# An antibody Fv against a phage head completion protein

The binder covers a surface made of a strand with its flanking loops, a short helical stretch, and a loop bearing an exposed leucine. This patch offers acidic side chains, backbone hydrogen-bonding groups and some nonpolar surface. It belongs to a phage head completion protein from Vibrio parahaemolyticus.

Target: MRKSALRHQITIKKPLGDAYSSSGEVLEWETVGKPYVDVKILTNKEQTGLDPNPYEVVQFNLPYHPAIENCGHGAVAVFRGRDYEITGIQNLGYLDKELAITARFNLHVQSYY

Starting Fv: VH: EVQLQQSGPELVQPGASVKISCKTSGYSLRRASIHWVKQSHGKSLEWIGGIYPHKGKISYKQSFKDKATLTVDKSSSTAYMELNSLTSEDSAVYYCATSQKRYWGQGTLVTVSA VL: DILLTQSPAILSVSPGERVSFSCRASQSVQYDLHWFQQRINGSPRLLIEYDDDLKSGIPSRFSGSGSGTDFTLTINSVESEDIADYYCQQNYIDVQTFGSGTKLEIK

This is the structural model for those sequences.
Amino acid sequence: MRKSALRHQITIKKPLGDAYSSSGEVLEWETVGKPYVDVKILTNKEQTGLDPNPYEVVQFNLPYHPAIENCGHGAVAVFRGRDYEITGIQNLGYLDKELAITARFNLHVQSYY
Amino acid sequence: EVQLQQSGPELVQPGASVKISCKTSGYSLRRASIHWVKQSHGKSLEWIGGIYPHKGKISYKQSFKDKATLTVDKSSSTAYMELNSLTSEDSAVYYCATSQKRYWGQGTLVTVSA
Amino acid sequence: DILLTQSPAILSVSPGERVSFSCRASQSVQYDLHWFQQRINGSPRLLIEYDDDLKSGIPSRFSGSGSGTDFTLTINSVESEDIADYYCQQNYIDVQTFGSGTKLEIK
């Protein structure tokens, strides 16, 4: 299958420096990138527990960029109108060629539509 | 409020080195990168490099790898650029800027005397 | 490195005219193209990021468009305060580059 099939654009943003309110809200965001990515849905359908997982978990794969690797704590990936919390970024094989971003969205937040 | 304050102008002799500082306020160098840009008189902007907090990654434009050295003192929130082996070609204004270049320092004029 | 070519080097227009600045990349930068203004004796000022995202505090007469290799900054109705040099910049790859610049003059 050709790699050019179905590519999705996301927006990666993070809090700008120390721009937080006294209550801890982000006052200013900076956009770190708008890469085209491959998307994989990683939601765990085979949980062994009784409590359903409230998160949709996704993985984004994209070309390496040091600004994206360095998003840090509090970064989000905006995908199809949802702000996914970035929980991990891996530099695949530590080769500076490809990143894998793991991100999650709390499905209970979207219930009001 | 984000502010970047650079050290003052430098008049230096050929062959010497100079170290320019960029102190940040409201912008933690523990979590964010800082970038350096050269502008010779009457010429375009030229990206020199950037220093990232994760694993101390430093990226340079190839032409500056042997000219510039980027460092950060995270405790004082101050970035530094050292330029070595100065020639008249290095006379320029040097800027520091935030990772996405929304905020810039005021510039530091470096003049290499003939 | 990705070369950014700006044309023309100088634009000379009358107040109130529409003006467009061209930036061409030597390879695709997708939408990772940004525009800066630099007034005489000033630091660069970010106008537009990611092709068309106008930054807070920038007048709405400024707009950006394009993708891939060909990008345009437009001032819908030029004002005297717009006298400046204008630069494009890419951050698509690790090694960043700026264009050669276009000087805007008001007649």

All structures and binding effects here, however plausible, are computed rather than measured. Numbering runs sequentially along each chain, not by an antibody scheme. Each mutant is built on and compared with the running best, initially the starting Fv.

## Heavy-chain G26D, light-chain Y50L/N91R

These edits are predicted to destabilize the complex greatly. In the starting Fv, heavy-chain G26 makes a backbone hydrogen bond with target D18, and light-chain N91 bonds to target H65. Light-chain Y50, in CDR-L2, lies along target T31, G33 and K34 and hydrogen-bonds to the backbone of V32 and G33. The mutant has no reliable pose, so blame cannot be assigned.

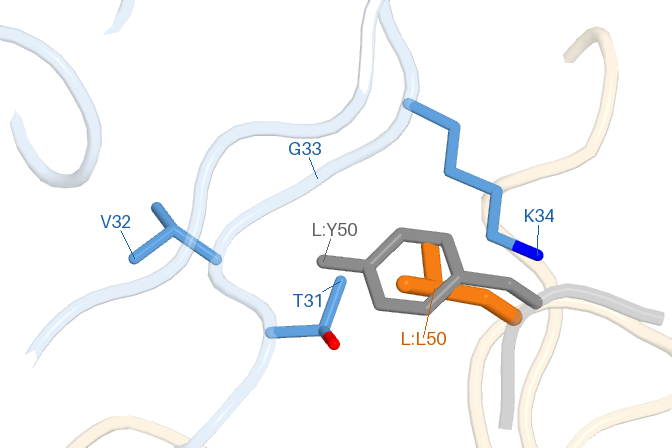
Light-chain Y50L beside target T31 to K34, with the old side chain gray, the new one orange and target residues blue. These views use one predicted model apiece and draw its polar contacts as dashes; a bond that most other predictions lack is treated as absent in the text.

## Heavy-chain S99R/R102N, light-chain Y50D

Strong destabilization is predicted, with no dependable pose. In CDR-H3, S99 normally hydrogen-bonds to target E30, and R102 forms a salt bridge with target E28. Asparagine cannot supply that charge, while aspartate at light-chain 50 offers little packing surface.

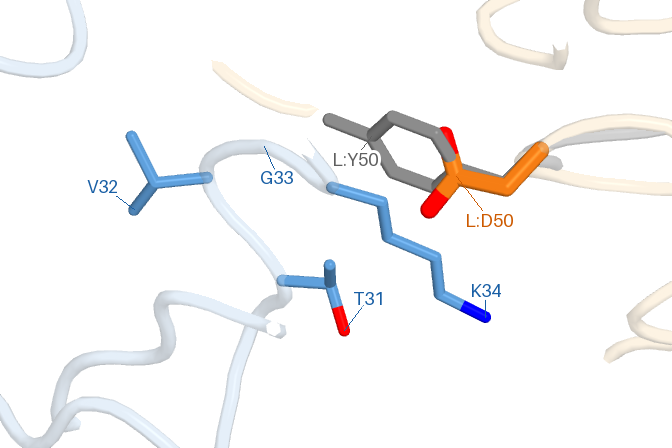
Light-chain Y50D, overlaid on the earlier pose, near target T31 to K34.

## Heavy-chain Y52M, light-chain N91D/D94G

This mutant is predicted to destabilize the complex severely, and its placement is uncertain. All three original residues meet the target's helical region: heavy-chain Y52 rests on P66, A67 and N70, light-chain N91 bonds to H65, and light-chain D94 touches P66. Disturbing them together may loosen that side of the interface.

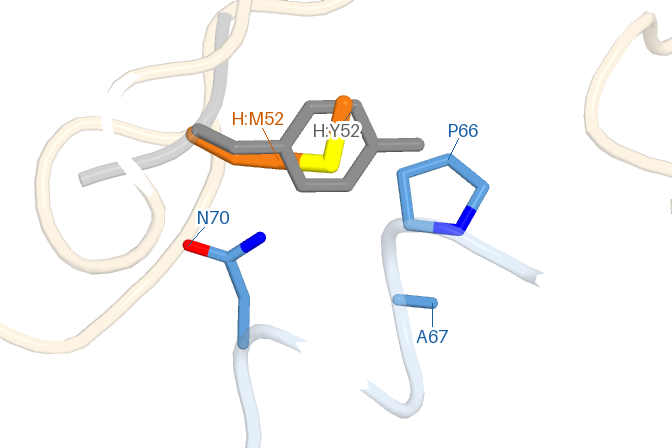
Heavy-chain Y52M, overlaid on the earlier pose, near target P66, A67 and N70.

## Heavy-chain S28N

Predicted stability is essentially unchanged. Serine in CDR-H1 only grazes target G17 and D18, whereas asparagine makes a backbone hydrogen bond with G17 and both bonds to and packs against D18. Heavy-chain G26 loses its bond to D18, which may cancel the gain. The edit is not kept.

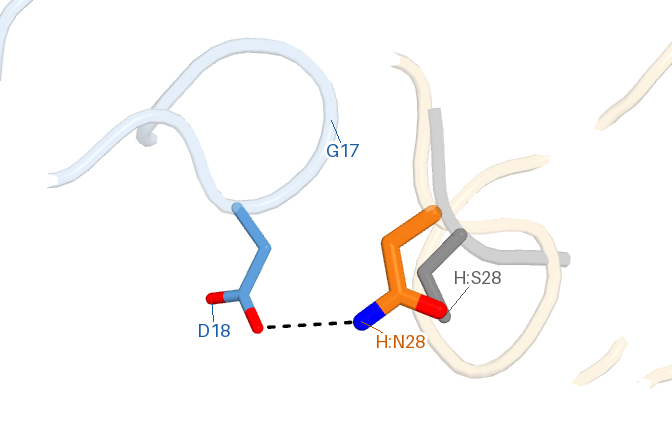
Heavy-chain S28N beside target G17 and D18.

## Heavy-chain Y52L/P53G/K57G

The prediction is a large destabilization, without a credible pose. These CDR-H2 edits remove the ring on the target helix, a proline touching target N70, and the lysine's salt bridge with target D96. Two new glycines may also make the loop too flexible.

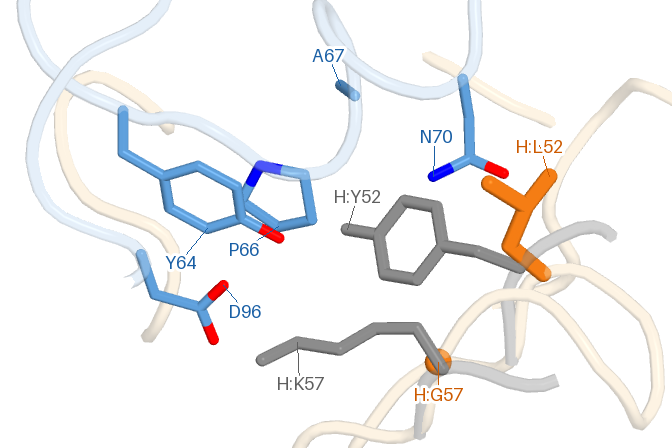
Heavy-chain Y52L/K57G, overlaid on the earlier pose, near target Y64, P66, A67, N70 and D96.

## Heavy-chain Y27R/Y52L, light-chain Y31D

Together these are predicted to destabilize the complex sharply. Three tyrosines go: heavy-chain Y27 from target L16, heavy-chain Y52 from the helix, and light-chain Y31 from target Y36. Arginine is probably a poor partner for leucine, but there is no trustworthy pose to inspect.

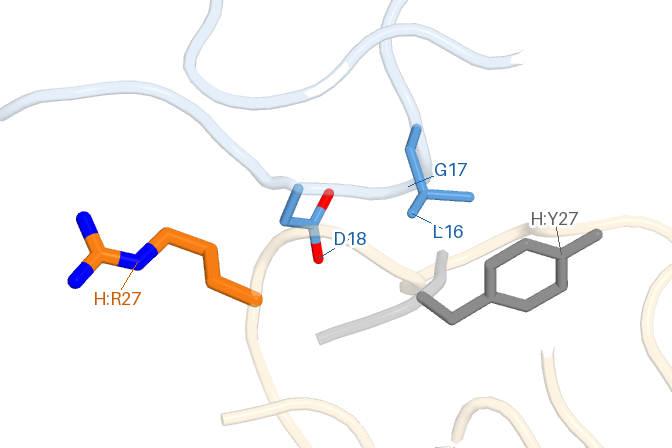
Heavy-chain Y27R, overlaid on the earlier pose, near target L16, G17 and D18.

## Heavy-chain G26A/S28Y, light-chain Y50W

The complex is predicted to be about as stable as before. Heavy-chain A26 gives up the bond to target D18, and Y28 takes over target L16 from Y27. Light-chain W50 lacks the tyrosine's backbone hydrogen bonds but covers target T31 through K34, suggesting that another broad ring can serve here. The starting Fv remains the running best.

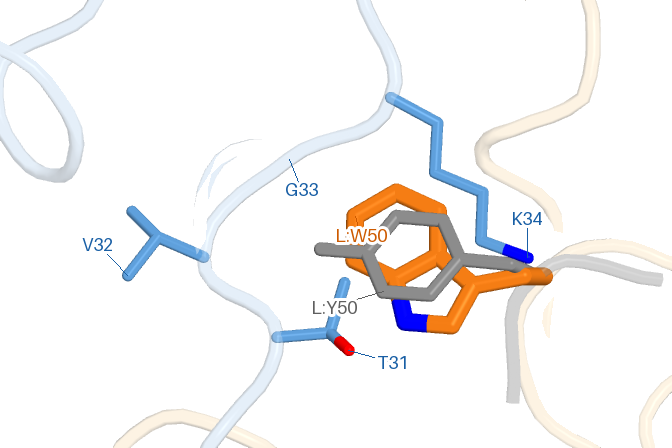
Light-chain Y50W against target T31 to K34.

## Heavy-chain S59Q/R102D, light-chain Y50D

This combination is predicted to be highly destabilizing and yields no clear pose. Heavy-chain S59 only brushes target P66. The aspartates are likelier causes: one puts negative charge where arginine paired with target E28, and the other removes the ring from the target strand.

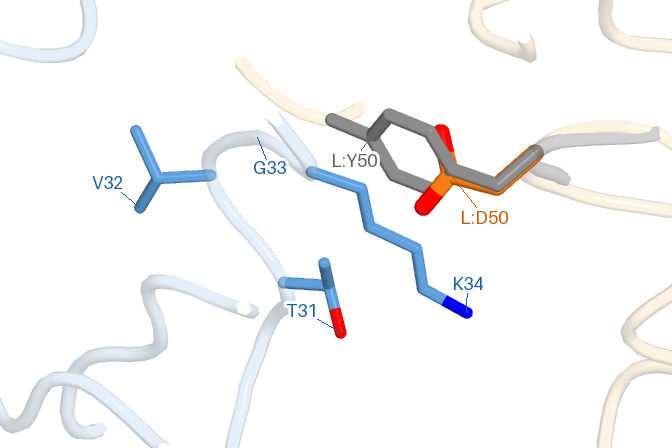
Light-chain Y50D, overlaid on the earlier pose, beside target T31 to K34.

## Light-chain Y50I

On its own, this edit is predicted to destabilize the complex greatly. Isoleucine still touches target T31, G33 and K34 but cannot hydrogen-bond to the V32 and G33 backbone. Since tryptophan was tolerated without those bonds, albeit alongside other edits, the flat aromatic surface probably matters as well.

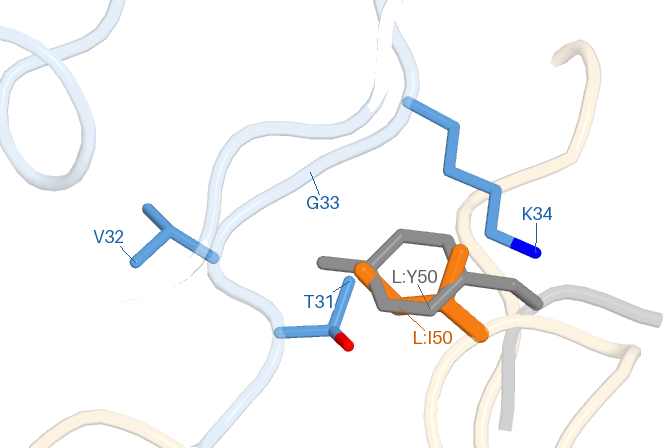
Light-chain Y50I against target T31 to K34.

## Heavy-chain Y103Q, light-chain Y50N/Y92M

A major destabilization is predicted, and no pose is convincing. Heavy-chain Y103 had packed against target L16 while bonding to target E28, a double role that suits tyrosine. Light-chain Y92 hardly reached target H65, but losing the light-chain Y50 ring could alone account for the result.

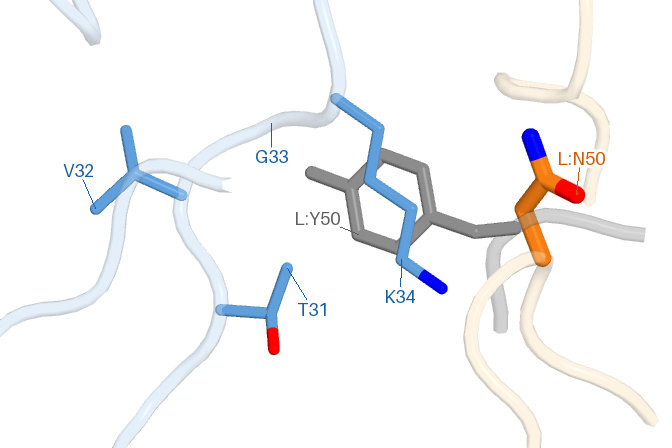
Light-chain Y50N beside target T31 to K34.

## Light-chain Y31R

This edit is predicted to leave stability about the same, and it is not kept. The CDR-L1 tyrosine packed against target Y36, while arginine only skims target Q9 and Y36. That ring contact appears dispensable.

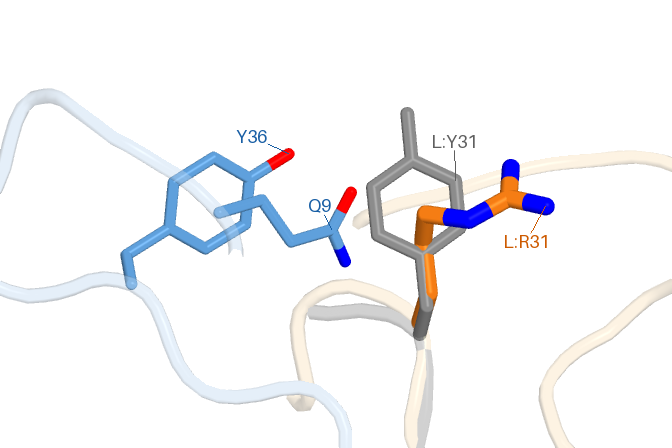
Light-chain Y31R near target Q9 and Y36.

## Heavy-chain Y52F/Q100N, light-chain I93S

This mutant is predicted to stabilize the complex and becomes the running best. Heavy-chain F52 keeps a ring on target A67 and N70, and the shorter N100 packs on target E30 instead of T31 and V32. Light-chain S93 loses the backbone bond to target H65, while heavy-chain S28 gains one with target G17. No single edit can be credited.

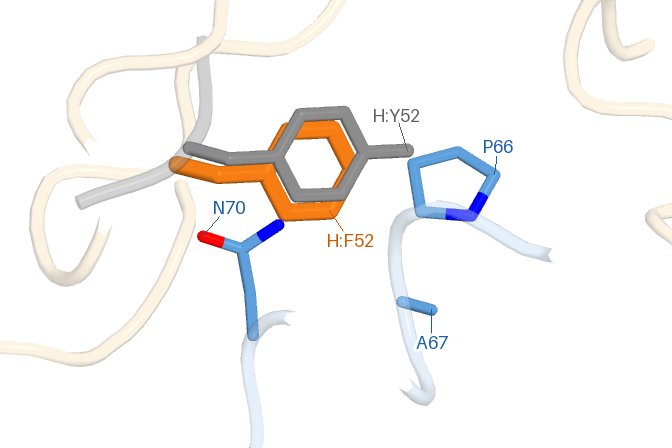
Heavy-chain Y52F beside target P66, A67 and N70.

## Heavy-chain R102A, light-chain Q30R/D32S

These changes are predicted to destabilize the complex markedly. Heavy-chain A102 loses the salt bridge with target E28. Light-chain R30 trades packing on target Y36 for a bond to the Y64 backbone, and S32 bonds to target H65. The pose shifts and heavy-chain F52 leaves target A67 and N70, losses the new bonds apparently cannot repay.

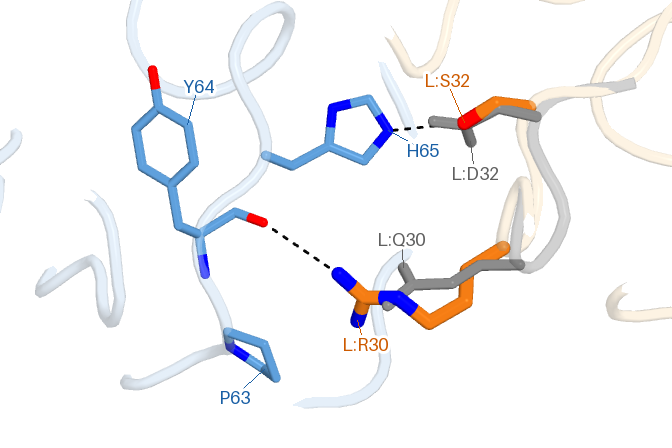
Light-chain Q30R/D32S near target P63, Y64 and H65, with the old binder overlaid on the new pose.

## Light-chain Y31I

Isoleucine is predicted to stabilize the complex, and it is carried forward. In the running best, the tyrosine makes only glancing contact with target Q9 and Y36. Isoleucine packs against target K34 instead, plausibly along the lysine's hydrocarbon stem, although light-chain Y92 loses a backbone bond to target H65.

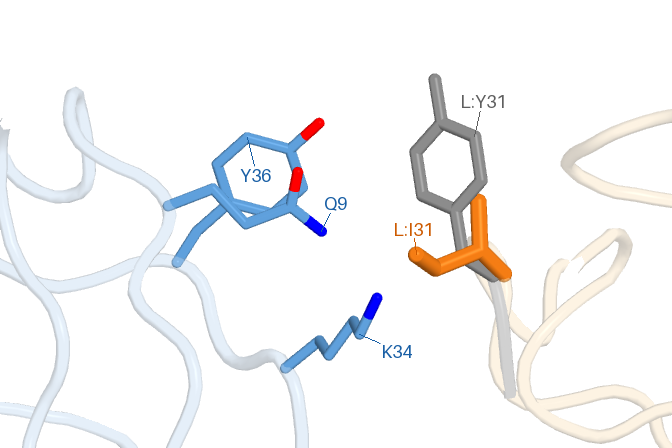
Light-chain Y31I among target Q9, K34 and Y36.

## Heavy-chain R102H

Histidine is predicted to destabilize the complex. Shorter than arginine and mostly uncharged, it scarcely reaches target E28, and the salt bridge disappears. This single edit supports the inference that losing the bridge also hurt the earlier mutants at this position.

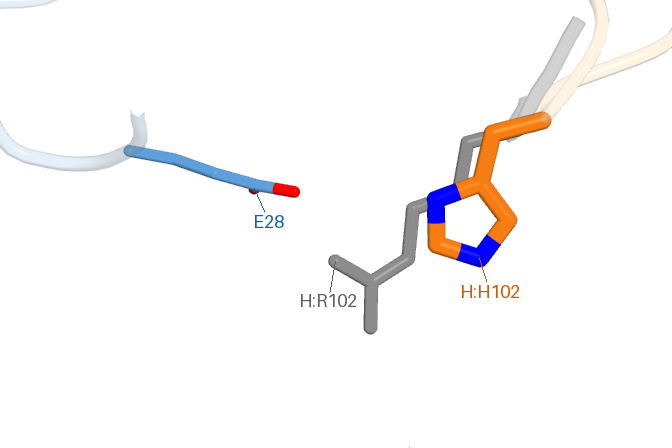
Heavy-chain R102H beside target E28.

## Heavy-chain N100D/R102I, light-chain E49Y

The model predicts a large destabilization. Heavy-chain D100 still packs on target E30 but loses a backbone bond and brings like charges together. I102 abandons target E28, and the light-chain framework edit removes a hydrogen bond to target T31. A new salt bridge from light-chain D53 to target K34 apparently cannot compensate.

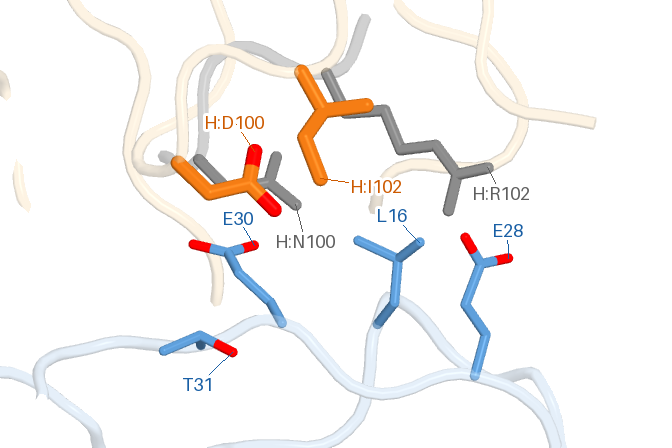
Heavy-chain N100D/R102I near target L16, E28, E30 and T31.

## Heavy-chain Y27H/R31K/S59N

This set is predicted to destabilize the complex. H27 loses the tyrosine's packing on target L16 and G17, and K31 rests on G17 instead of forming a salt bridge with target D18. N59, like serine, hardly meets target P66. A looser hold on the leucine-bearing loop is a plausible cause.

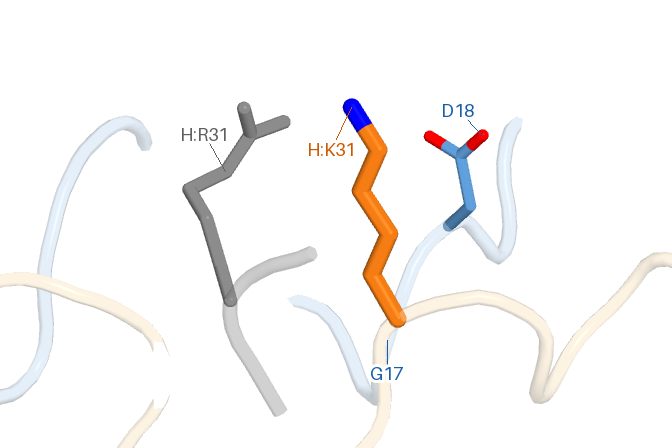
Heavy-chain R31K near target G17 and D18, with the old binder overlaid on the new pose.

## Heavy-chain S28N/R31Y/H54I

The three edits are predicted to stabilize the complex and are kept. N28 preserves the backbone bond with target G17. Y31 exchanges the salt bridge with target D18 for packing against it and a backbone hydrogen bond to target N70. I54 packs on target N70 and C71, where histidine met N70 and G72, and adds a backbone bond to N70. Closer packing may explain the gain, but the contributions cannot be separated.

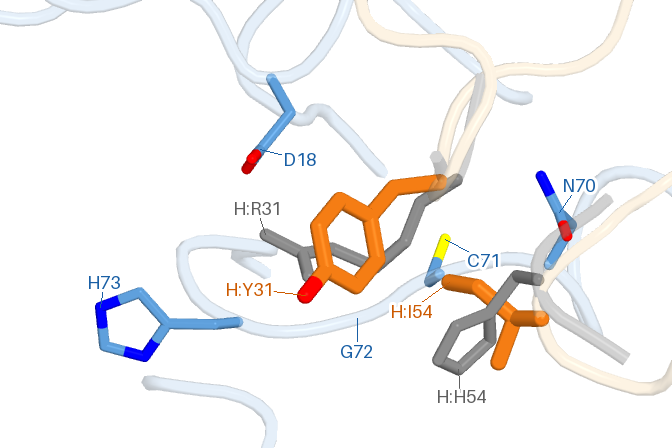
Heavy-chain R31Y/H54I among target D18, N70, C71, G72 and H73.

## What this target wants

The best design carries heavy-chain S28N/R31Y/Y52F/H54I/Q100N and light-chain Y31I/I93S. Its complex is predicted to be far more stable than the starting one, with a confidently modelled interface.

Final Fv: VH: EVQLQQSGPELVQPGASVKISCKTSGYNLRYASIHWVKQSHGKSLEWIGGIFPIKGKISYKQSFKDKATLTVDKSSSTAYMELNSLTSEDSAVYYCATSNKRYWGQGTLVTVSA VL: DILLTQSPAILSVSPGERVSFSCRASQSVQIDLHWFQQRINGSPRLLIEYDDDLKSGIPSRFSGSGSGTDFTLTINSVESEDIADYYCQQNYSDVQTFGSGTKLEIK

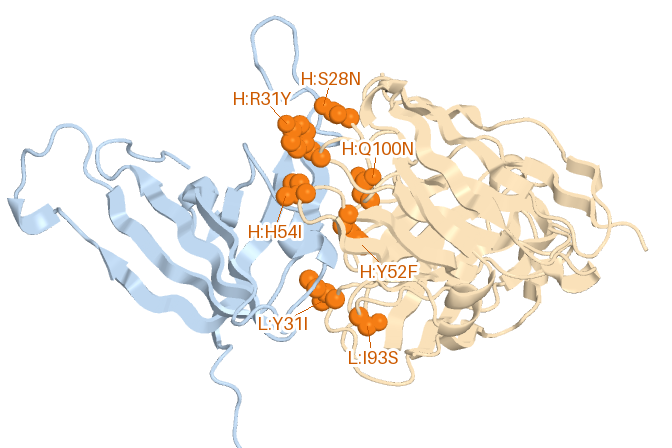
The final complex, with the target pale blue, the binder pale orange and the changed side chains as orange spheres.

Single edits give the clearest lessons. The predictions favor a large aromatic residue at light-chain 50, tyrosine or perhaps tryptophan, along target T31 to K34. They also favor arginine at heavy-chain 102 for target E28, and isoleucine at light-chain 31 against target K34.

Combined edits suggest, less firmly, keeping heavy-chain Y27 and Y103 on target L16 and a ring at heavy-chain 52 on the helix. Heavy-chain Y31 and I54 appear to suit the surface around target D18 and N70.

The predictions disfavor nonaromatic residues at light-chain 50, losing the positive charge at heavy-chain 102, and probably placing acids near target E28 and E30. Added hydrogen bonds bring no predicted benefit when they come at the cost of these central contacts.